The target is a homeodomain phBC6A51-type domain-containing protein, with this sequence: MNSKQLKAVTLMFEGVLTQKEIASELKVTEQTITNWKKKQEFKDALLEVERDYLKGLTPKALKTMEKLLDAKSELVRYNAASDILDRTGHKPTDKQEVQITTPTIINDIPLDD

The starting design is a 72-residue minibinder: MSRKEELKREADENADRVDDLLDEEDDLEERVRARGSMSPADRREARRIEAQLDAARERDRRLDRLIREEPQ

Co-folded model of the target and the binder:
């Protein structure tokens, strides 16, 4: 990919400029950008930029979650704590599976079938 | 075979020309960066590439208009 294609990928990812504005910025036609968007290499580059951006947010996301544990809102503190516990494998398990060891009912419907 | 199909083929060829010119521009920029300076020959080449890109942009606009105006 040439440098203007890479710049187009970045500008499209940022989402501030329209396709016409991107074309003007790069001194290409809108049709040139439309043709680039049909190419698999260009589509893959856009997905990679999105993926790299999300990976780079992880430290900031973790810091934000840590701060939310001290939020003024009781609901916000609860949601942050619950989300952290779910991600670390401490999600509470309902005992209903123990109570439904015979799912025969269970089958609906006609269960039997 | 049709006039409209001919115009679309010319537009595709022009699109490939634009991509080739942009690759040439990148190659020139890389050589200038590696050398650390831009010679008078490099400036002439840069102006030639830009002029050809300008011509390709004008051709693209013209072809787009002609394709829209061609009878179905």
């Amino acid at each position: 990919m040439n440098s203007k294609q890479l710049k187009a990928v970045t500008l499209m990812f940022e989402g501030v400029l329209t396709q016409k504005e991107i074309a003007s910025e790069l001194k290409v036609t809108e049709q040139t950008i439309t043709n680039w968007k049909k190419k698999q290499e260009f589509k893959d580059a856009l997905l990679e930029v999105e993926r790299d951006y999300l990976k780079g947010l992880t430290p900031k996301a973790l810091k934000t979650m840590e701060k939310l544990l001290d939020a003024k809102s009781e609901l916000v503190r609860y949601n942050a704590a619950s989300d952290i516990l779910d991600r670390t494998g401490h999600k509470p398990t309902d005992k209903q599976e123990v109570q439904i060891t015979t799912p025969t009912i269970i089958n609906d419907i006609p269960l039997d079938d | 075979m049709s006039r409209k199909e001919e115009l679309k083929r010319e537009a595709d060829e022009n699109a490939d020309r634009v991509d080739d010119l942009l690759d040439e521009e990148d190659d020139l920029e890389e050589r200038v960066r590696a050398r650390g300076s831009m010679s008078p020959a490099d400036r002439r080449e840069a102006r030639r590439i830009e002029a050809q890109l300008d011509a390709a942009r004008e051709r693209d606009r013209r072809l787009d208009r002609l394709i829209r105006e061609e009878p179905q």

The site spans two stretches of the target, Asn2 to Gln5 and Lys27 to Lys39, each part loop and part helix. From the binder's first helix, Asp19 meets target Trp36 and Lys39, Leu22 rests against Asn2, Lys4 and Trp36, and Asp26 hydrogen-bonds to Ser3. From its second helix, Arg57 and Asp60 reach the target loop formed by Lys27, Val28 and Thr29. All structures and outcomes here are computed predictions, not laboratory measurements.

What happens on changing binder valine 18 to aspartate? The edit is predicted to boost binding and is kept. Valine only grazes target Thr32, whereas aspartate hydrogen-bonds to it and to the Thr29 backbone, so a hydrogen-bond acceptor seems to suit this polar spot. Binder Asp19 and Asp23 also gain bonds to target Asn2.

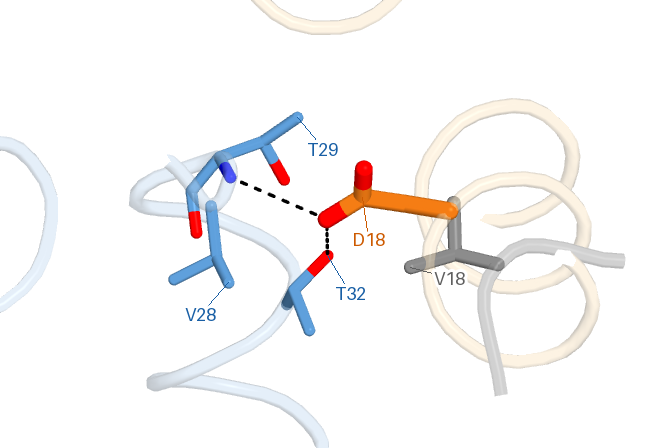
Valine 18 (gray) to aspartate (orange), with target Val28, Thr29 and Thr32 in blue. Dashes in these pictures mark polar contacts in a single prediction; the discussion ignores those that don't recur across predictions.

How about reversing a charge, arginine 57 to glutamate? This is predicted to be strongly deleterious. Arginine lies along the target loop and hydrogen-bonds to the Lys27 backbone; with glutamate, the binder cannot be placed reliably. Negative charge may be unwelcome near the loop's backbone oxygens.

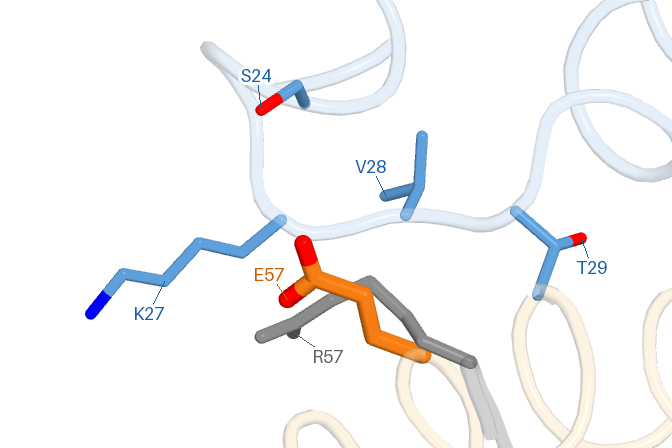
Arginine 57 to glutamate, beside target Lys27, Val28 and Thr29.

What if arginine 57 to isoleucine accompanies aspartate 60 to glutamate? The pair is predicted to be neutral and is not kept. Isoleucine still touches target Lys27 and Val28 but loses the hydrogen bond, while glutamate bonds to the Gln31 backbone as well as that of Glu30. Gains and losses may cancel.

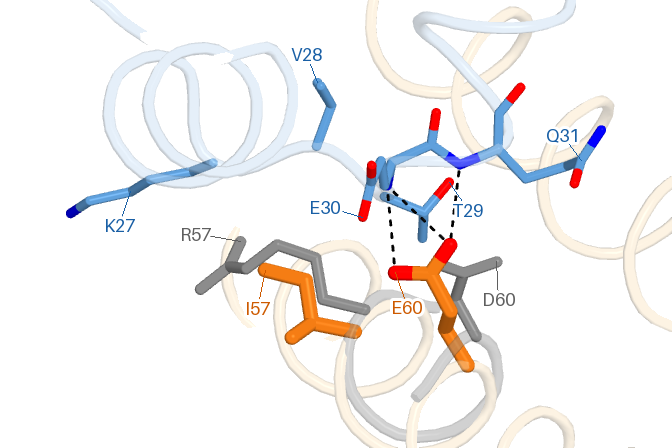
Arginine 57 to isoleucine and aspartate 60 to glutamate, along target Lys27 to Gln31.

And aspartate 23 to serine with arginine 57 to glutamine? Together they are predicted to diminish binding sharply. Serine gives up the hydrogen bond to target Asn2, and glutamine the one to Lys27. Binder Asp19 also loses target Asn2 and Lys39. This variant alone cannot divide the blame.

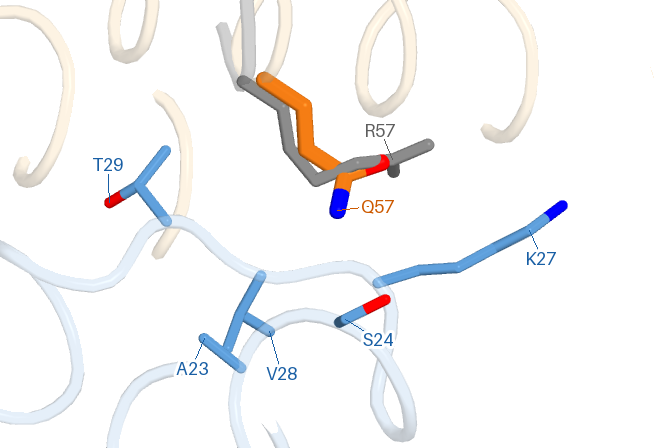
Arginine 57 to glutamine, near target Lys27, Val28 and Thr29.

How does aspartate 12 to isoleucine fare alongside leucine 22 to asparagine? The variant is predicted to be beneficial and becomes the best design so far. Position 12 trades a hydrogen bond to target Gln31 for packing, and its backbone bonds to Asn35. Position 22 leaves target Val28 and Trp36 but adds a hydrogen bond to Lys4. Binder Asp16 and Asp19 gain bonds to target Asn35 and Gln5, respectively. The wider polar network may explain the gain, though neither edit can be credited alone.

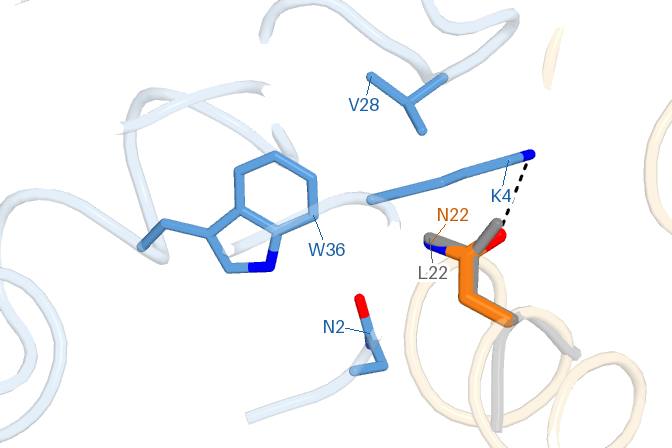
Leucine 22 to asparagine, among target Asn2, Lys4, Val28 and Trp36.

What follows from aspartate 26 to lysine plus aspartate 60 to phenylalanine? Predicted binding falls steeply, and no dependable complex emerges. Asp26 bonds to both the side chain and backbone of target Ser3, which lysine is unlikely to mimic, and phenylalanine may crowd Thr29, where Asp60 rests. Either could be responsible.

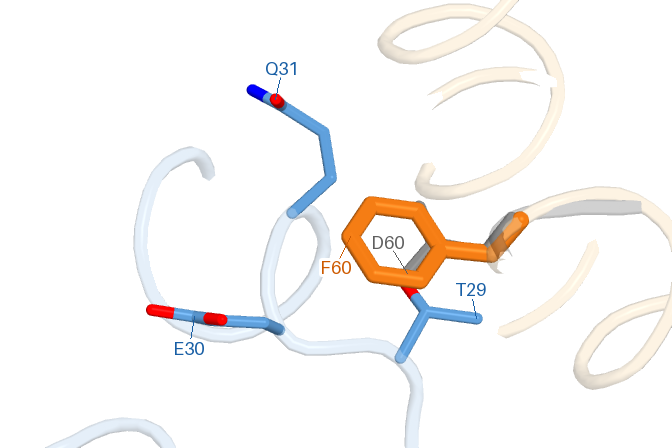
Aspartate 60 to phenylalanine, overlaid on the earlier design's pose by target Thr29, Glu30 and Gln31.

What about asparagine 14 to serine with aspartate 60 to leucine? These edits are predicted to be highly deleterious. Both original residues touch target Thr29, Asn14 only lightly, and the variant's placement is uncertain. A hydrophobic residue at 60 is again a suspect, but again it is not tested alone.

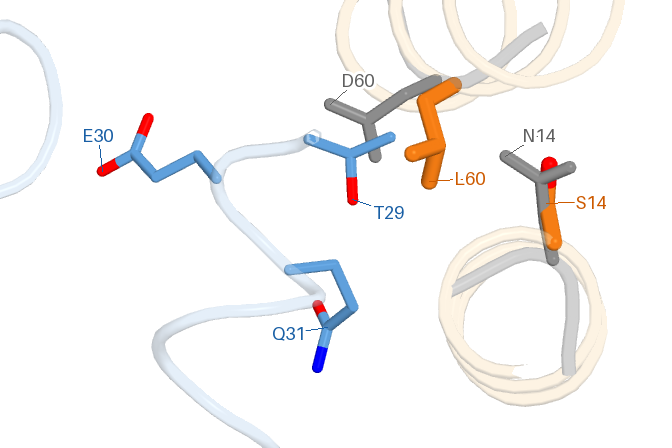
Asparagine 14 to serine and aspartate 60 to leucine, overlaid on the earlier design's pose by target Thr29 to Gln31.

What does glutamate 25 to histidine do? It is predicted to diminish binding greatly. Glutamate forms a salt bridge with target Lys4, while the mostly uncharged histidine finds no lasting partner. The bond from binder Asp19 to target Gln5 disappears too.

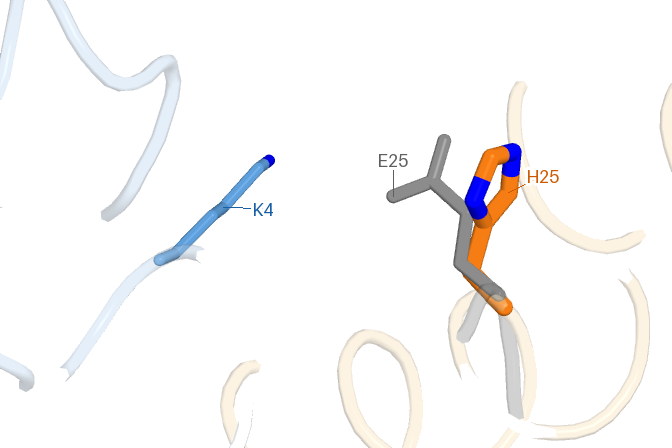
Glutamate 25 to histidine, opposite target Lys4.

And glutamate 25 to leucine? The predicted effect is again strongly deleterious. The same salt bridge and Gln5 bond are lost. Two such different replacements behaving alike suggest that the negative charge facing target Lys4 is what counts.

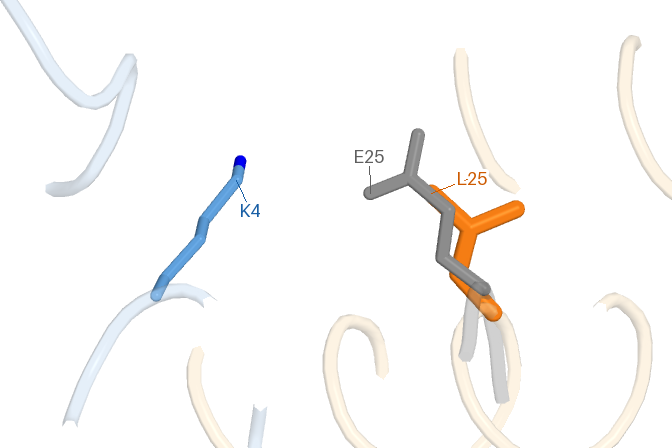
Glutamate 25 to leucine, opposite target Lys4.

How does the interface respond to aspartate 18 to histidine? A large loss of binding is predicted, with no trustworthy bound arrangement. The ring is probably too bulky to reproduce aspartate's bonds to target Thr32 and the Thr29 backbone.

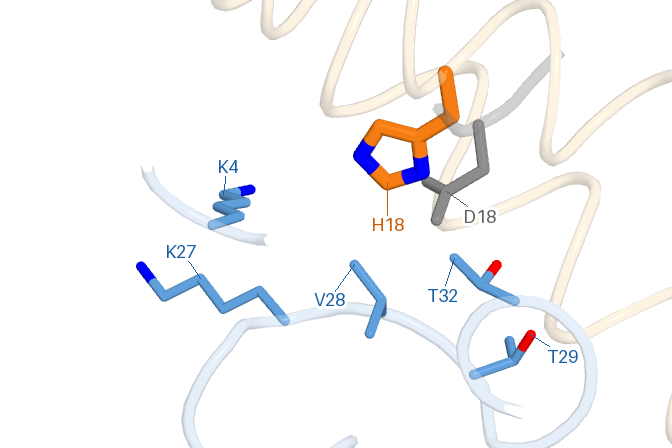
Aspartate 18 to histidine, near target Val28, Thr29 and Thr32.

What comes of adding one methylene group, aspartate 19 to glutamate? The edit is predicted to be severely deleterious. Asp19 hydrogen-bonds to target Asn2, Gln5 and Trp36, linking both stretches of the site, and the variant has no clear binding mode. Since the charge is unchanged, length is the likely problem.

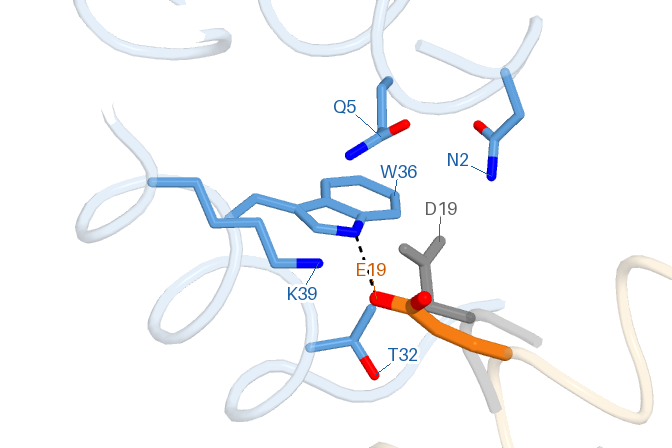
Aspartate 19 to glutamate, amid target Asn2, Gln5, Thr32, Trp36 and Lys39.

What about arginine 57 to glutamine by itself? It is predicted to be neutral, so arginine stays. Glutamine gives up packing but bonds to the backbones of target Lys27 and Val28. This points to Ser23 as the trouble in the earlier pair, although the surrounding design has since changed.

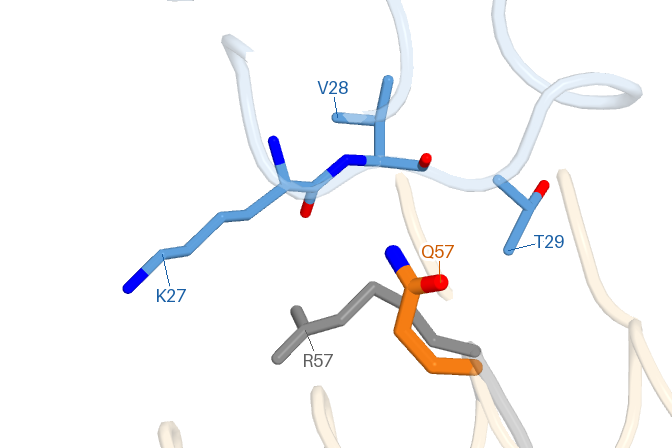
Arginine 57 to glutamine, along target Lys27, Val28 and Thr29.

How does a swap of isomers, isoleucine 12 to leucine, turn out? It is predicted to diminish binding markedly. Leucine still touches target Gln31, but the bonds to Asn35 from its backbone and from binder Asp16 vanish, as does Asp19's bond to target Gln5. The different branching may shift how the helix sits.

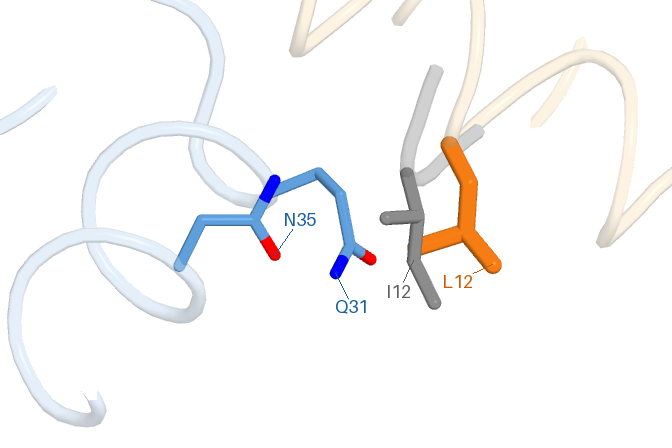
Isoleucine 12 to leucine, beside target Gln31 and Asn35.

And aspartate 23 to glutamate? This is predicted to be very deleterious. Glutamate keeps the hydrogen bond to target Asn2 and even adds packing, while binder Asp19 loses target Gln5. The contacts do not readily explain so large a drop.

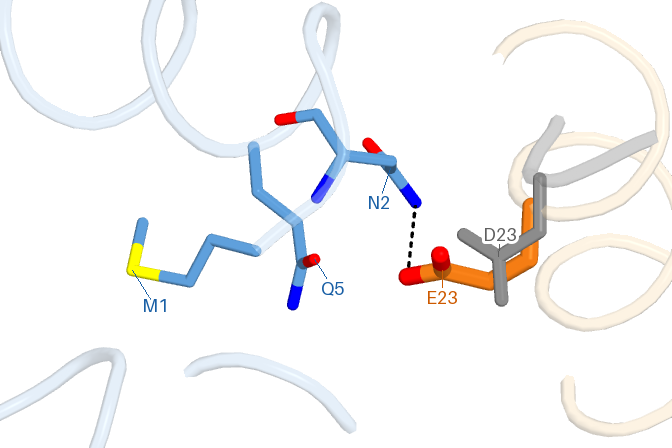
Aspartate 23 to glutamate, near target Met1, Asn2 and Gln5.

What happens with leucine 53 to lysine, on the second helix? The edit is predicted to boost binding and joins the best design so far. Leucine has no persistent contact, whereas lysine hydrogen-bonds to the target Lys27 backbone, apparently outweighing the nearby positive charge of target Lys4. Binder Ala11 replaces Ile12 against target Gln31, Arg57 regains target Thr29, and Asn22 loses its bond to Lys4.

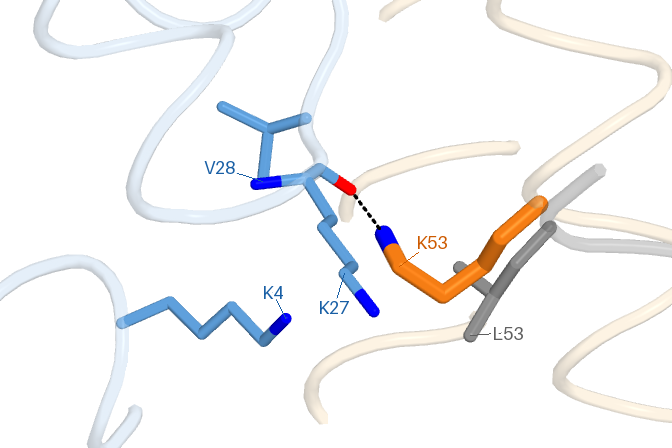
Leucine 53 to lysine, with target Lys4, Lys27 and Val28.

What if arginine 57 to valine comes with glutamate 58 to alanine? Predicted binding is essentially unchanged, and neither edit is kept. Valine merely brushes target Val28 and Thr29, and position 58 stays clear of the target either way. Arginine's loop contacts appear dispensable here.

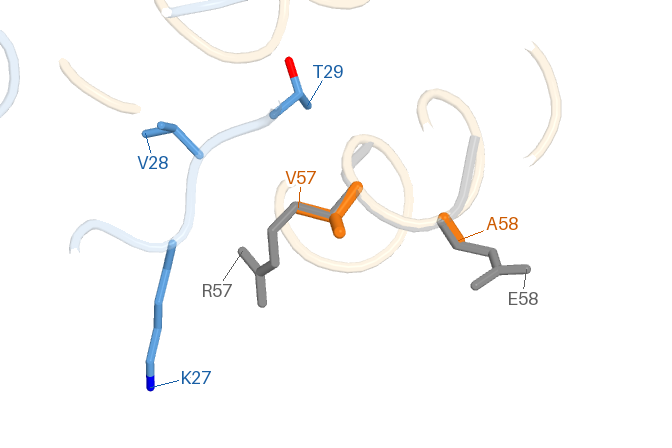
Arginine 57 to valine and glutamate 58 to alanine, by target Lys27 to Thr29.

How do alanine 11 to isoleucine and aspartate 60 to serine fare? They are predicted to be strongly deleterious, leaving the complex ill defined. Isoleucine may not fit where alanine meets target Gln31, or serine may fail to replace aspartate against Thr29 and the Glu30 backbone.

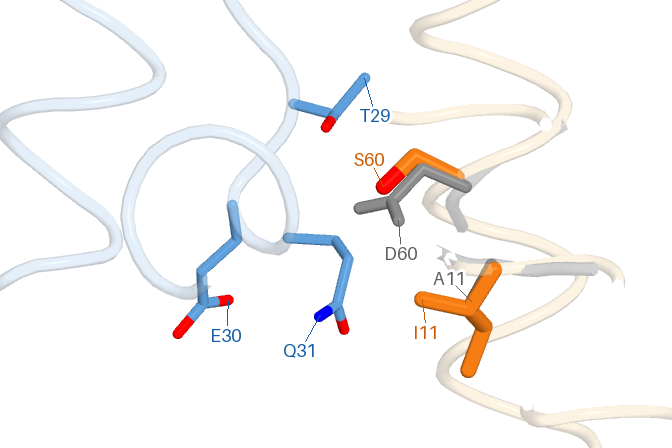
Alanine 11 to isoleucine and aspartate 60 to serine, overlaid on the earlier design's pose by target Thr29 to Gln31.

What does aspartate 26 to alanine do? It is predicted to diminish binding substantially. Without the carboxylate, this position loses all contact with target Ser3. Binder Asp19 also releases target Asn2 and Gln5, and Ile12 releases Asn35, suggesting that Asp26 helps seat the whole helix.

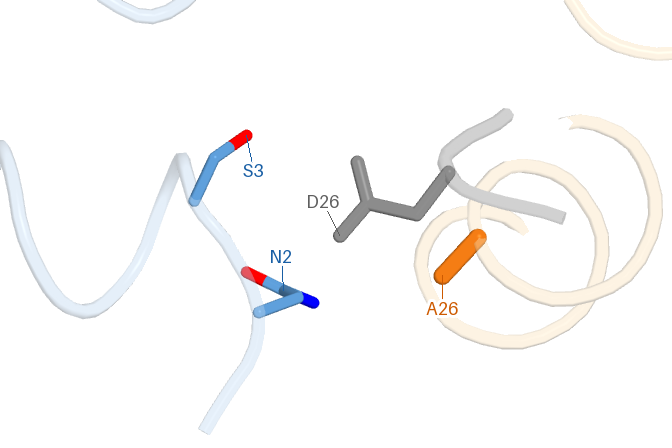
Aspartate 26 to alanine, beside target Asn2 and Ser3.

What about alanine 15 to histidine with lysine 53 to methionine? The combination is predicted to be highly deleterious, and no reliable placement is found. Ala15 sits against target Gln31 and Thr32, where a ring may lack room, and methionine cannot donate lysine's hydrogen bond to target Lys27. The two effects cannot be separated.

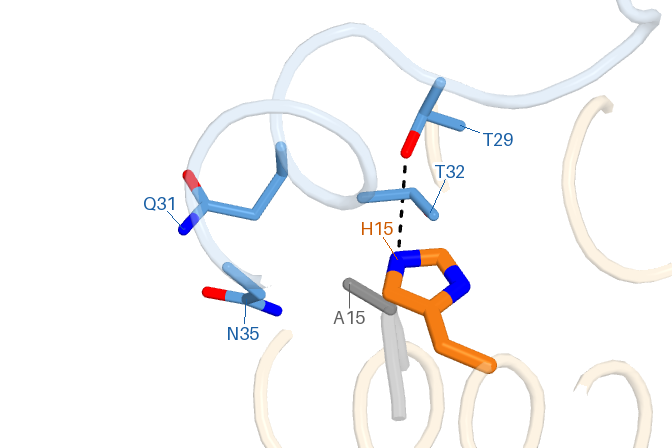
Alanine 15 to histidine, among target Thr29, Gln31, Thr32 and Asn35.

The best design overall combines aspartate 12 to isoleucine, valine 18 to aspartate, leucine 22 to asparagine and leucine 53 to lysine. It has a confidently modelled interface and is predicted to bind far better than the start. Its sequence is: MSRKEELKREAIENADRDDDLNDEEDDLEERVRARGSMSPADRREARRIEAQKDAARERDRRLDRLIREEPQ

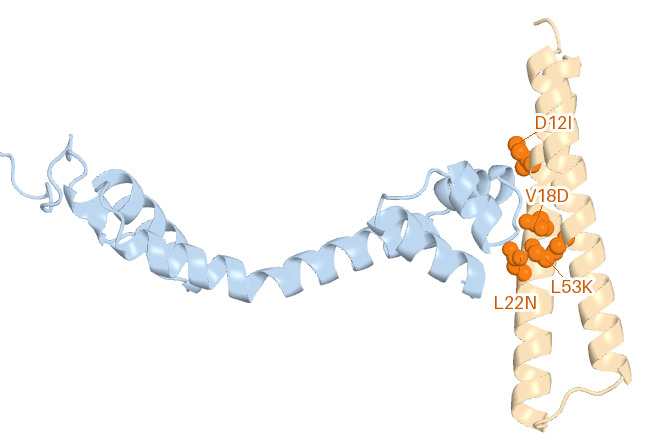
The final complex, with the target pale blue, the binder pale orange and side chains that differ from the start as orange spheres.

So what does this target want from a binder? The predictions favor a first helix with precisely placed acids: Asp18 for target Thr29 and Thr32, Asp19 for Asn2, Gln5, Trp36 and Lys39, Asp23 for Asn2, Glu25 for Lys4, and Asp26 for Ser3. Shape matters alongside charge, with aspartate preferred to glutamate at binder positions 19 and 23, and isoleucine to leucine at 12. On the second helix, they favor Lys53 reaching the target Lys27 backbone, while position 57 tolerates several side chains but not glutamate.

Paired edits lend weaker support to asparagine at 22, alanines at 11 and 15, and an acid at 60. Above all, the predictions argue against removing the first helix's interface carboxylates or putting larger side chains in their place.